# Fitting a nanobody to a DUF4286 family protein

The starting design was a nanobody (VHH) modelled against a DUF4286 family protein from Alphaproteobacteria. Every complex described here was computed, and the binding outcomes are predictions drawn from those models rather than measurements.

Target sequence: MIHMVMVDIAPEQEAAFNEWYENVHIPEILACPGWRAATRRLVDEGGPKYAALYEIDGPEVYDTPEFNAIKGFGPFTAFVTNFRRIRLKPIPGRPGDWVVAS

Starting nanobody: QVQLVESGGGLVQPGGSLRLSCVASGFTFPDSDNYVDGWFRQAPGKEREGLSRIRVRDPSETSYSDSVKGRFTISRDNAKNTVYLQMNSLKPEDTAVYYCARIVISDRAPEAIEYWGQGTQVTVSS

Residues are numbered sequentially along each chain, not by an antibody scheme. The nanobody's CDR1 and CDR2, helped by framework residue Ser63, lay along a long target loop that included Lys71, Pro75, Thr77 and Phe79. CDR3 hydrogen-bonded to the target strand at Arg85 and reached the rings of target His3, Tyr62, Phe67, Phe73 and Phe83. Salt bridges joined binder Asp33, Lys69, Arg108 and Glu111 to target Lys71, Glu12, Asp63 and Arg84, respectively.

Each trial mutated the best design so far, called the template, and was compared with it.

## 1. Positions 53 and 106

The binder received leucine in place of Arg53 and threonine in place of Ser106. In CDR2, Arg53 had grazed target Ala78, Val80 and Thr81, while Ser106 in CDR3 had brushed target Phe83. Introduced together, the mutations were a large setback for predicted binding.

No dependable pose emerged, and the template stayed. Such light original contacts did not explain the loss.

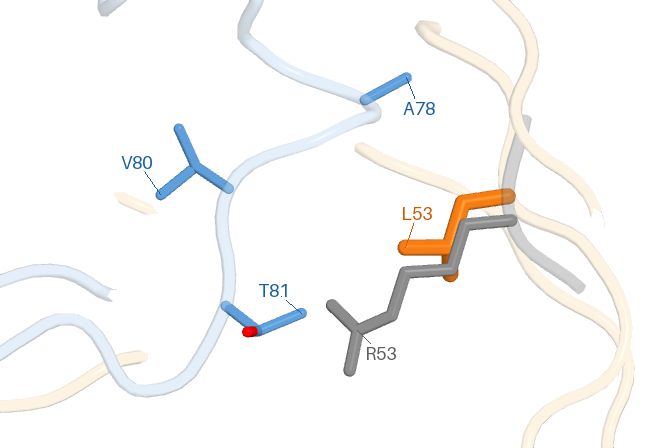
Leucine (orange) in place of binder Arg53 (gray), with target Ala78, Val80 and Thr81 in blue. Only one of the repeated predictions is pictured each time, with dashes for its possible hydrogen bonds; the text goes by what most predictions agree on, which may be fewer bonds.

## 2. Positions 34 and 61

Leucine went in place of Asn34 in CDR1, and tryptophan in place of Glu61 in CDR2. Asn34 had skimmed target Gly72, and Glu61 had rested against target Pro75. The predicted outcome was a large loss of affinity.

The variant could not be placed reliably. Tryptophan may have been too bulky beside the target loop, but removing the amide at position 34 could also have mattered.

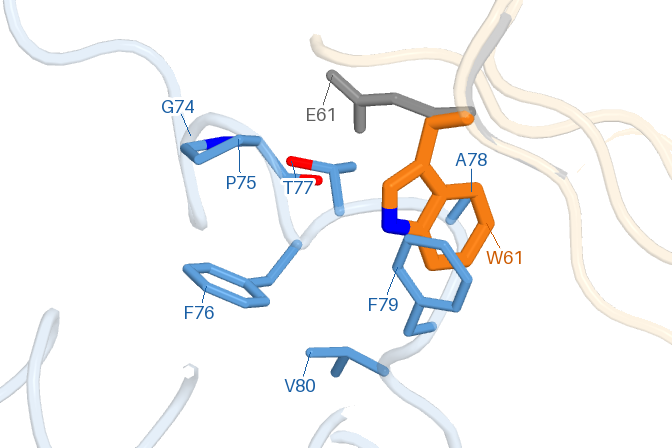
Tryptophan in place of binder Glu61, overlaid on the template's pose beside target Gly74 through Val80.

## 3. Position 109

This trial put glutamine in place of Ala109, a CDR3 residue in marginal contact with target Phe83 and Arg85. With this mutation, the template was expected to be roughly matched as a binder, and it was kept.

Glutamine made the same faint contacts, suggesting that its extra length was accommodated but found no useful partner.

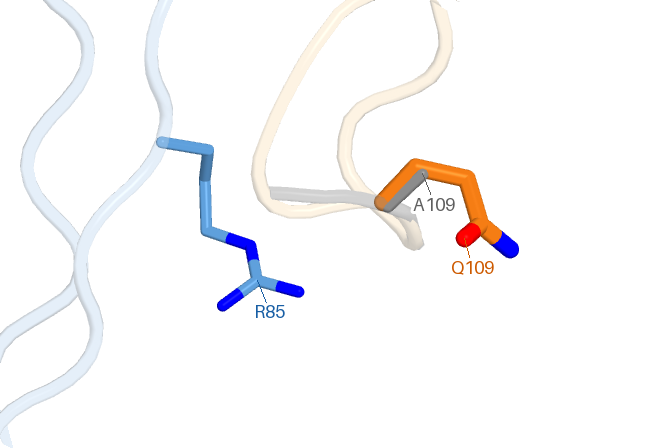
Glutamine in place of binder Ala109, near target Arg85.

## 4. Position 112

Methionine was tried in place of Ala112, which had only just reached target Phe83 from CDR3. In this binder, the mutation was a setback for modelled binding.

Its contacts were uncertain. A long, flexible side chain may have needed more room than this position offered.

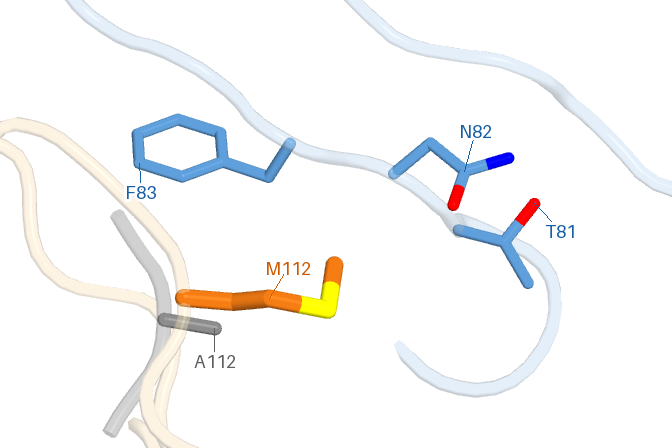
Methionine in place of binder Ala112, with target Thr81, Asn82 and Phe83.

## 5. Position 110

CDR3 received glutamate in place of Pro110, whose backbone had hydrogen-bonded to that of target Arg85. The prediction was a steep fall in affinity.

The model gave no trustworthy pose. Any residue can offer a backbone carbonyl, so proline's contribution was probably its ring, which restricts the backbone and may have held CDR3 against the target strand. The added charge may also have been unwelcome.

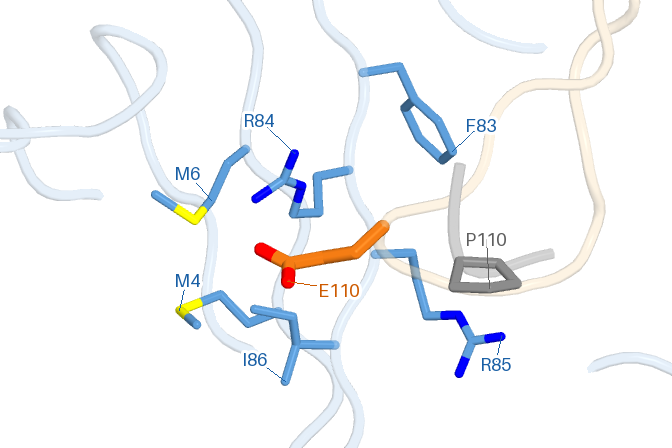
Glutamate in place of binder Pro110, overlaid on the template's pose near target Met4, Met6 and Phe83 through Ile86.

## 6. Positions 61 and 108

Tyrosine in place of Glu61 was paired with phenylalanine in place of Arg108. Binder Glu61 had leaned on target Pro75. Arg108, in CDR3, had packed against target Tyr62, hydrogen-bonded to its backbone, formed a salt bridge with Asp63 and made a backbone hydrogen bond to Arg85. Against this variant, the template was predicted to be by far the better binder.

No new contacts could be assigned. Phenylalanine cannot reproduce arginine's charge or side-chain hydrogen bonds, a plausible cost, although the tyrosine's share was unknown.

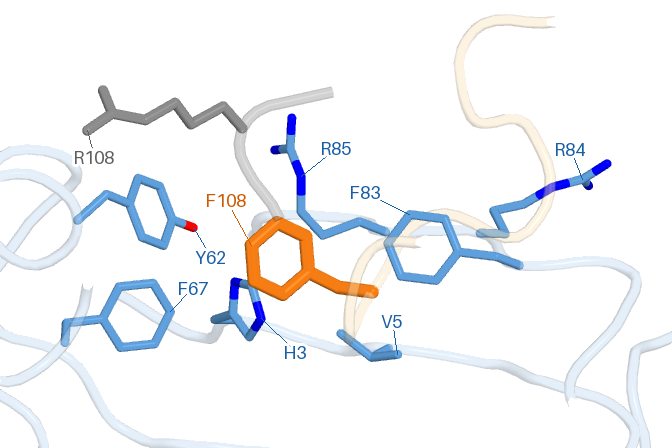
Phenylalanine in place of binder Arg108, overlaid on the template's pose with target His3, Tyr62, Phe67 and Arg85.

## 7. Positions 110 and 111

The CDR3 mutations were tryptophan in place of Pro110 and leucine in place of Glu111. The proline had shared a backbone hydrogen bond with target Arg85, and the glutamate a salt bridge with target Arg84. Together they dealt a severe setback to computed binding.

The pose was unresolved. Losing a backbone restraint, losing a charge pair or adding bulk could each have contributed.

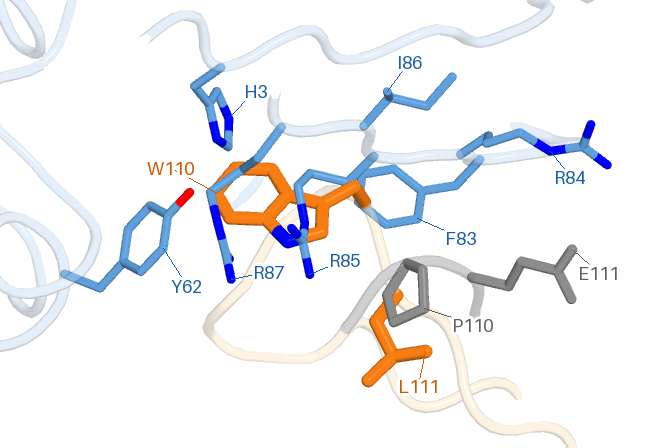
Tryptophan and leucine in place of binder Pro110 and Glu111, overlaid on the template's pose along target Phe83 through Arg87.

## 8. Positions 36 and 105

The binder took isoleucine in place of Val36 and phenylalanine in place of Ile105. Val36 in CDR1 had sat against target Thr77, and Ile105 in CDR3 against target Phe73 and Phe83. The predicted result was a loss of affinity.

The variant had no well-defined placement. Both side chains stayed hydrophobic but grew, so crowding at either site was a reasonable guess.

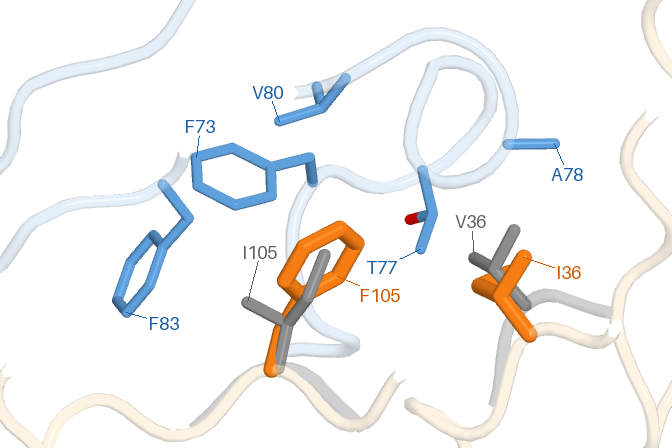
Isoleucine and phenylalanine in place of binder Val36 and Ile105, with target Phe73, Thr77 and Phe83.

## 9. Positions 36 and 105

Here leucine went in place of binder Val36, the neighbour of target Thr77, and valine in place of binder Ile105, the neighbour of target Phe73 and Phe83. Set against this pair, the template was expected to remain much the stronger binder.

Again the pose was uncertain. Together with trial 8, this suggested that hydrophobicity was not enough and that at least one site was sensitive to shape.

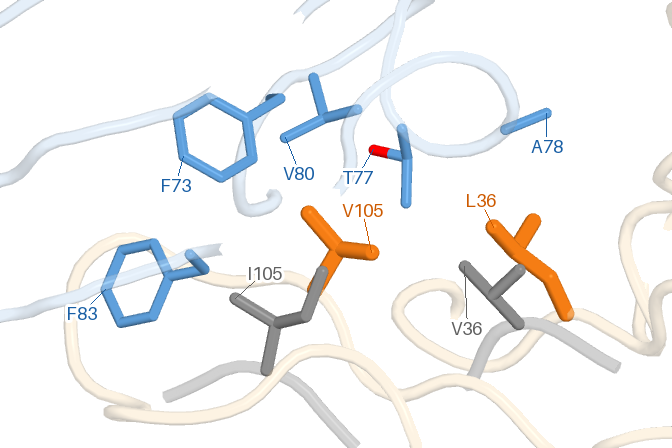
Leucine and valine in place of binder Val36 and Ile105, with target Phe73, Thr77 and Phe83.

## 10. Positions 61 and 107

Valine in place of Glu61 came with isoleucine in place of Asp107. Binder Glu61 had touched target Pro75, while Asp107 in CDR3 had lain against target His3 and Phe67 and made a backbone hydrogen bond to Arg85. Introduced into this binder, the pair improved predicted binding, and the variant became the template.

Both new residues kept those contacts, and Ile107 also reached target Tyr62, against which binder Arg108 no longer packed. A carboxylate is costly to strip of water, so a hydrocarbon probably suited this aromatic patch better. Valine may likewise have suited the target's proline ring, and neither mutation was tested alone.

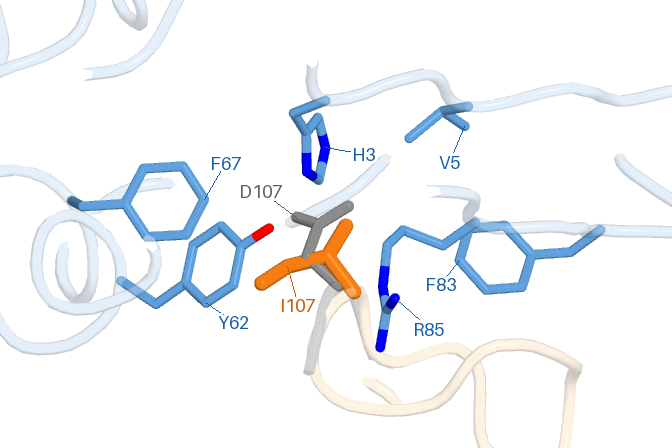
Isoleucine in place of binder Asp107, with target His3, Tyr62, Phe67 and Arg85.

## 11. Positions 36 and 110

The binder received histidine in place of Val36 and leucine in place of Pro110. The valine had packed against target Thr77, and the proline had bonded to the backbone of target Arg85. The computed outcome was a large drop in affinity.

No reliable complex was obtained. The result fitted a structural role for Pro110, though the larger, more polar histidine could have added to the cost.

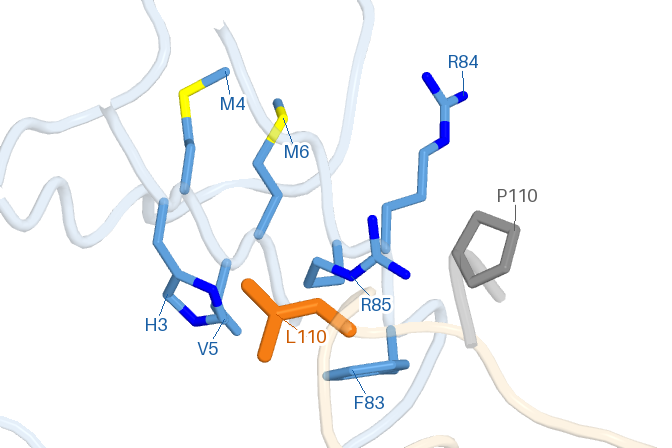
Leucine in place of binder Pro110, overlaid on the template's pose near target His3 through Met6 and Arg85.

## 12. Positions 106 and 110

Tyrosines went in place of both Ser106 and Pro110 in CDR3. The serine had lightly touched target Phe83, and the proline had held its backbone bond to target Arg85. The template was predicted to outperform this variant by a wide margin.

The new contacts could not be established. Two large rings, one replacing the proline, may have disrupted the shape of CDR3.

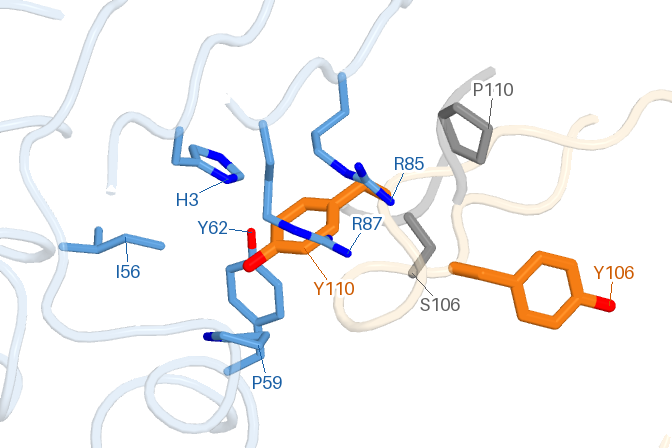
Tyrosines in place of binder Ser106 and Pro110, overlaid on the template's pose with target His3, Tyr62, Arg85 and Arg87.

## 13. Positions 61 and 105

This trial put isoleucine in place of binder Val61 and valine in place of binder Ile105, which had rested on target Pro75 and Phe83, respectively. The exchange was a major setback for predicted binding.

The model did not settle on a pose. Valine at 105 had also appeared in trial 9, hinting that the shorter side chain left a gap against the target, but both trials carried a second mutation.

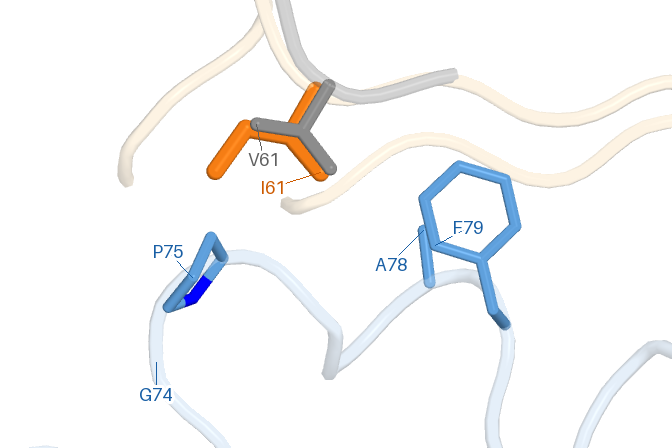
Isoleucine in place of binder Val61, with target Gly74, Pro75, Ala78 and Phe79.

## 14. Positions 107 and 109

CDR3 took leucine in place of Ile107 and proline in place of Ala109. Ile107 had contacted target His3, Tyr62 and Phe67, with a backbone hydrogen bond to Arg85, while Ala109 had grazed target Phe83 and Arg85. The predicted outcome was a heavy loss of affinity.

Placement was again unreliable. Proline may have distorted the backbone where glutamine had been tolerated, or leucine's different branching may have fitted the aromatic patch poorly.

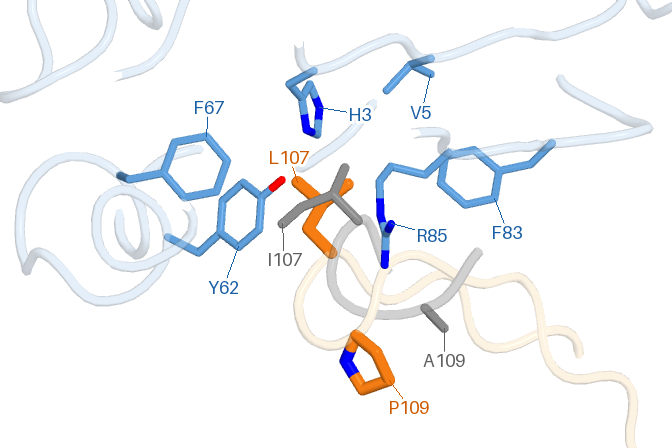
Leucine and proline in place of binder Ile107 and Ala109, overlaid on the template's pose with target His3, Tyr62, Phe67 and Arg85.

## 15. Position 55

Aspartate went in place of Arg55 in CDR2. In the template, the arginine had hydrogen-bonded to the backbone of target Lys71 and lain against Gly74 and Thr77. With this mutation, the template was predicted to be outperformed, and the variant replaced it.

Asp55 packed against target Thr77 and hydrogen-bonded to it, while binder Asn34 gained a hydrogen bond to the backbone of target Phe73. The shorter side chain may have let CDR1 settle against the loop, and removing a positive charge near target Lys71 may also have helped.

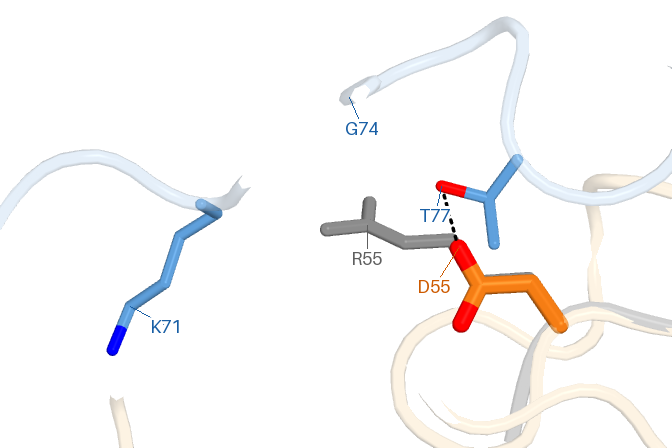
Aspartate in place of binder Arg55, with target Lys71, Gly74 and Thr77.

## 16. Positions 34 and 36

CDR1 received glutamine in place of Asn34 and threonine in place of Val36. Both old residues had touched target Thr77, and Asn34 had also contacted target Gly72 and bonded to the backbone of Phe73. In this binder, the pair was about neutral for predicted binding and was not carried forward.

Gln34 kept the hydrogen bond and packed against target Phe73 and Thr77, Thr36 stayed on Thr77, and binder Arg53 gained a hydrogen bond to the backbone of target Val80. Preserving an amide and a small branched side chain probably explained the tolerance.

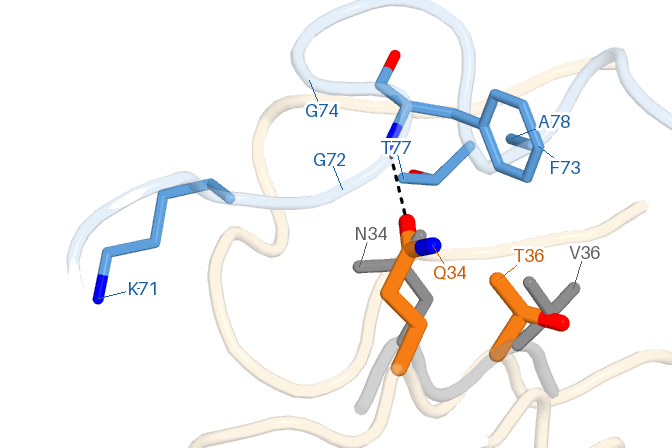
Glutamine and threonine in place of binder Asn34 and Val36, with target Gly72, Phe73 and Thr77.

## 17. Positions 35 and 61

Isoleucine in place of Tyr35 accompanied asparagine in place of Val61. Tyr35 in CDR1 had scarcely met target Thr77, while Val61 in CDR2 had packed against target Pro75 and Phe79. The predicted outcome was a gain of affinity, and both mutations were kept.

Ile35 remained at the edge of contact with target Thr77. Asn61 traded valine's packing for a hydrogen bond to the backbone of target Pro75, and binder Asp55 lost its hydrogen bond to Thr77. The new bond was a plausible source of the gain, though an indirect effect of Ile35 could not be excluded.

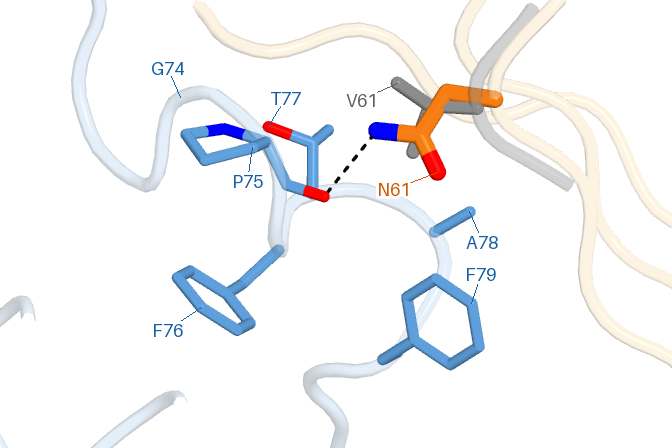
Asparagine in place of binder Val61, beside target Gly74 through Phe79.

## The resulting design

The variant from trial 17 was the best overall, predicted to bind far better than the start. It carried Ile35, Asp55, Asn61 and Ile107, and its interface was modelled with confidence.

Final nanobody: QVQLVESGGGLVQPGGSLRLSCVASGFTFPDSDNIVDGWFRQAPGKEREGLSRIDVRDPSNTSYSDSVKGRFTISRDNAKNTVYLQMNSLKPEDTAVYYCARIVISIRAPEAIEYWGQGTQVTVSS

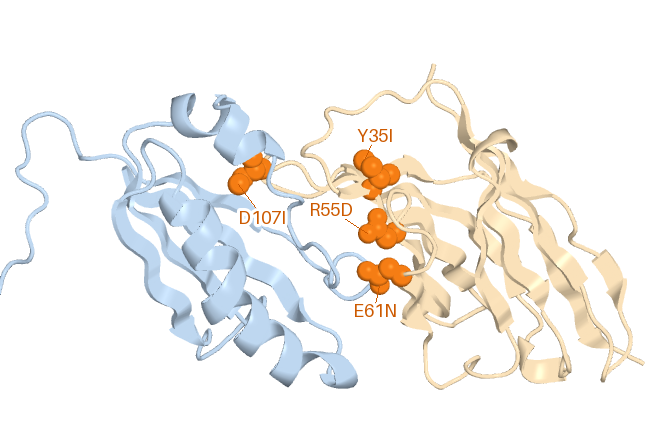
The whole final complex, with the target in pale blue, the binder in pale orange and side chains that differ from the start as orange spheres.

## What this target wants from a binder

The predictions favored a CDR3 held to target Arg85 by backbone hydrogen bonds from binder positions 107, 108 and 110. Isoleucine suited both hydrophobic sites, with binder 105 against target Phe73 and Phe83, and binder 107 against target His3, Tyr62 and Phe67. The favored binder also kept proline at 110 and arginine at 108, whose pairing with target Asp63 was the only starting salt bridge left in the final model.

Along the target loop, the predictions favored compact polar side chains that could bond to its backbone: binder Asn34 to target Lys71 and Phe73, Asn61 to Pro75, and Ser63 to Ala78. Beside target Thr77, they preferred aspartate to arginine at binder position 55 and accepted valine or threonine at 36. Binder Ser32 bonded to target Asn68, and binder Arg53 rested on target Ala78.

The clearest thing to avoid was replacing binder Pro110, since every variant that did so lost heavily in predicted affinity. Methionine at 112 was also disfavored. Paired mutations argued more tentatively against resizing Ile105, replacing Arg108 or putting large aromatic rings at 61.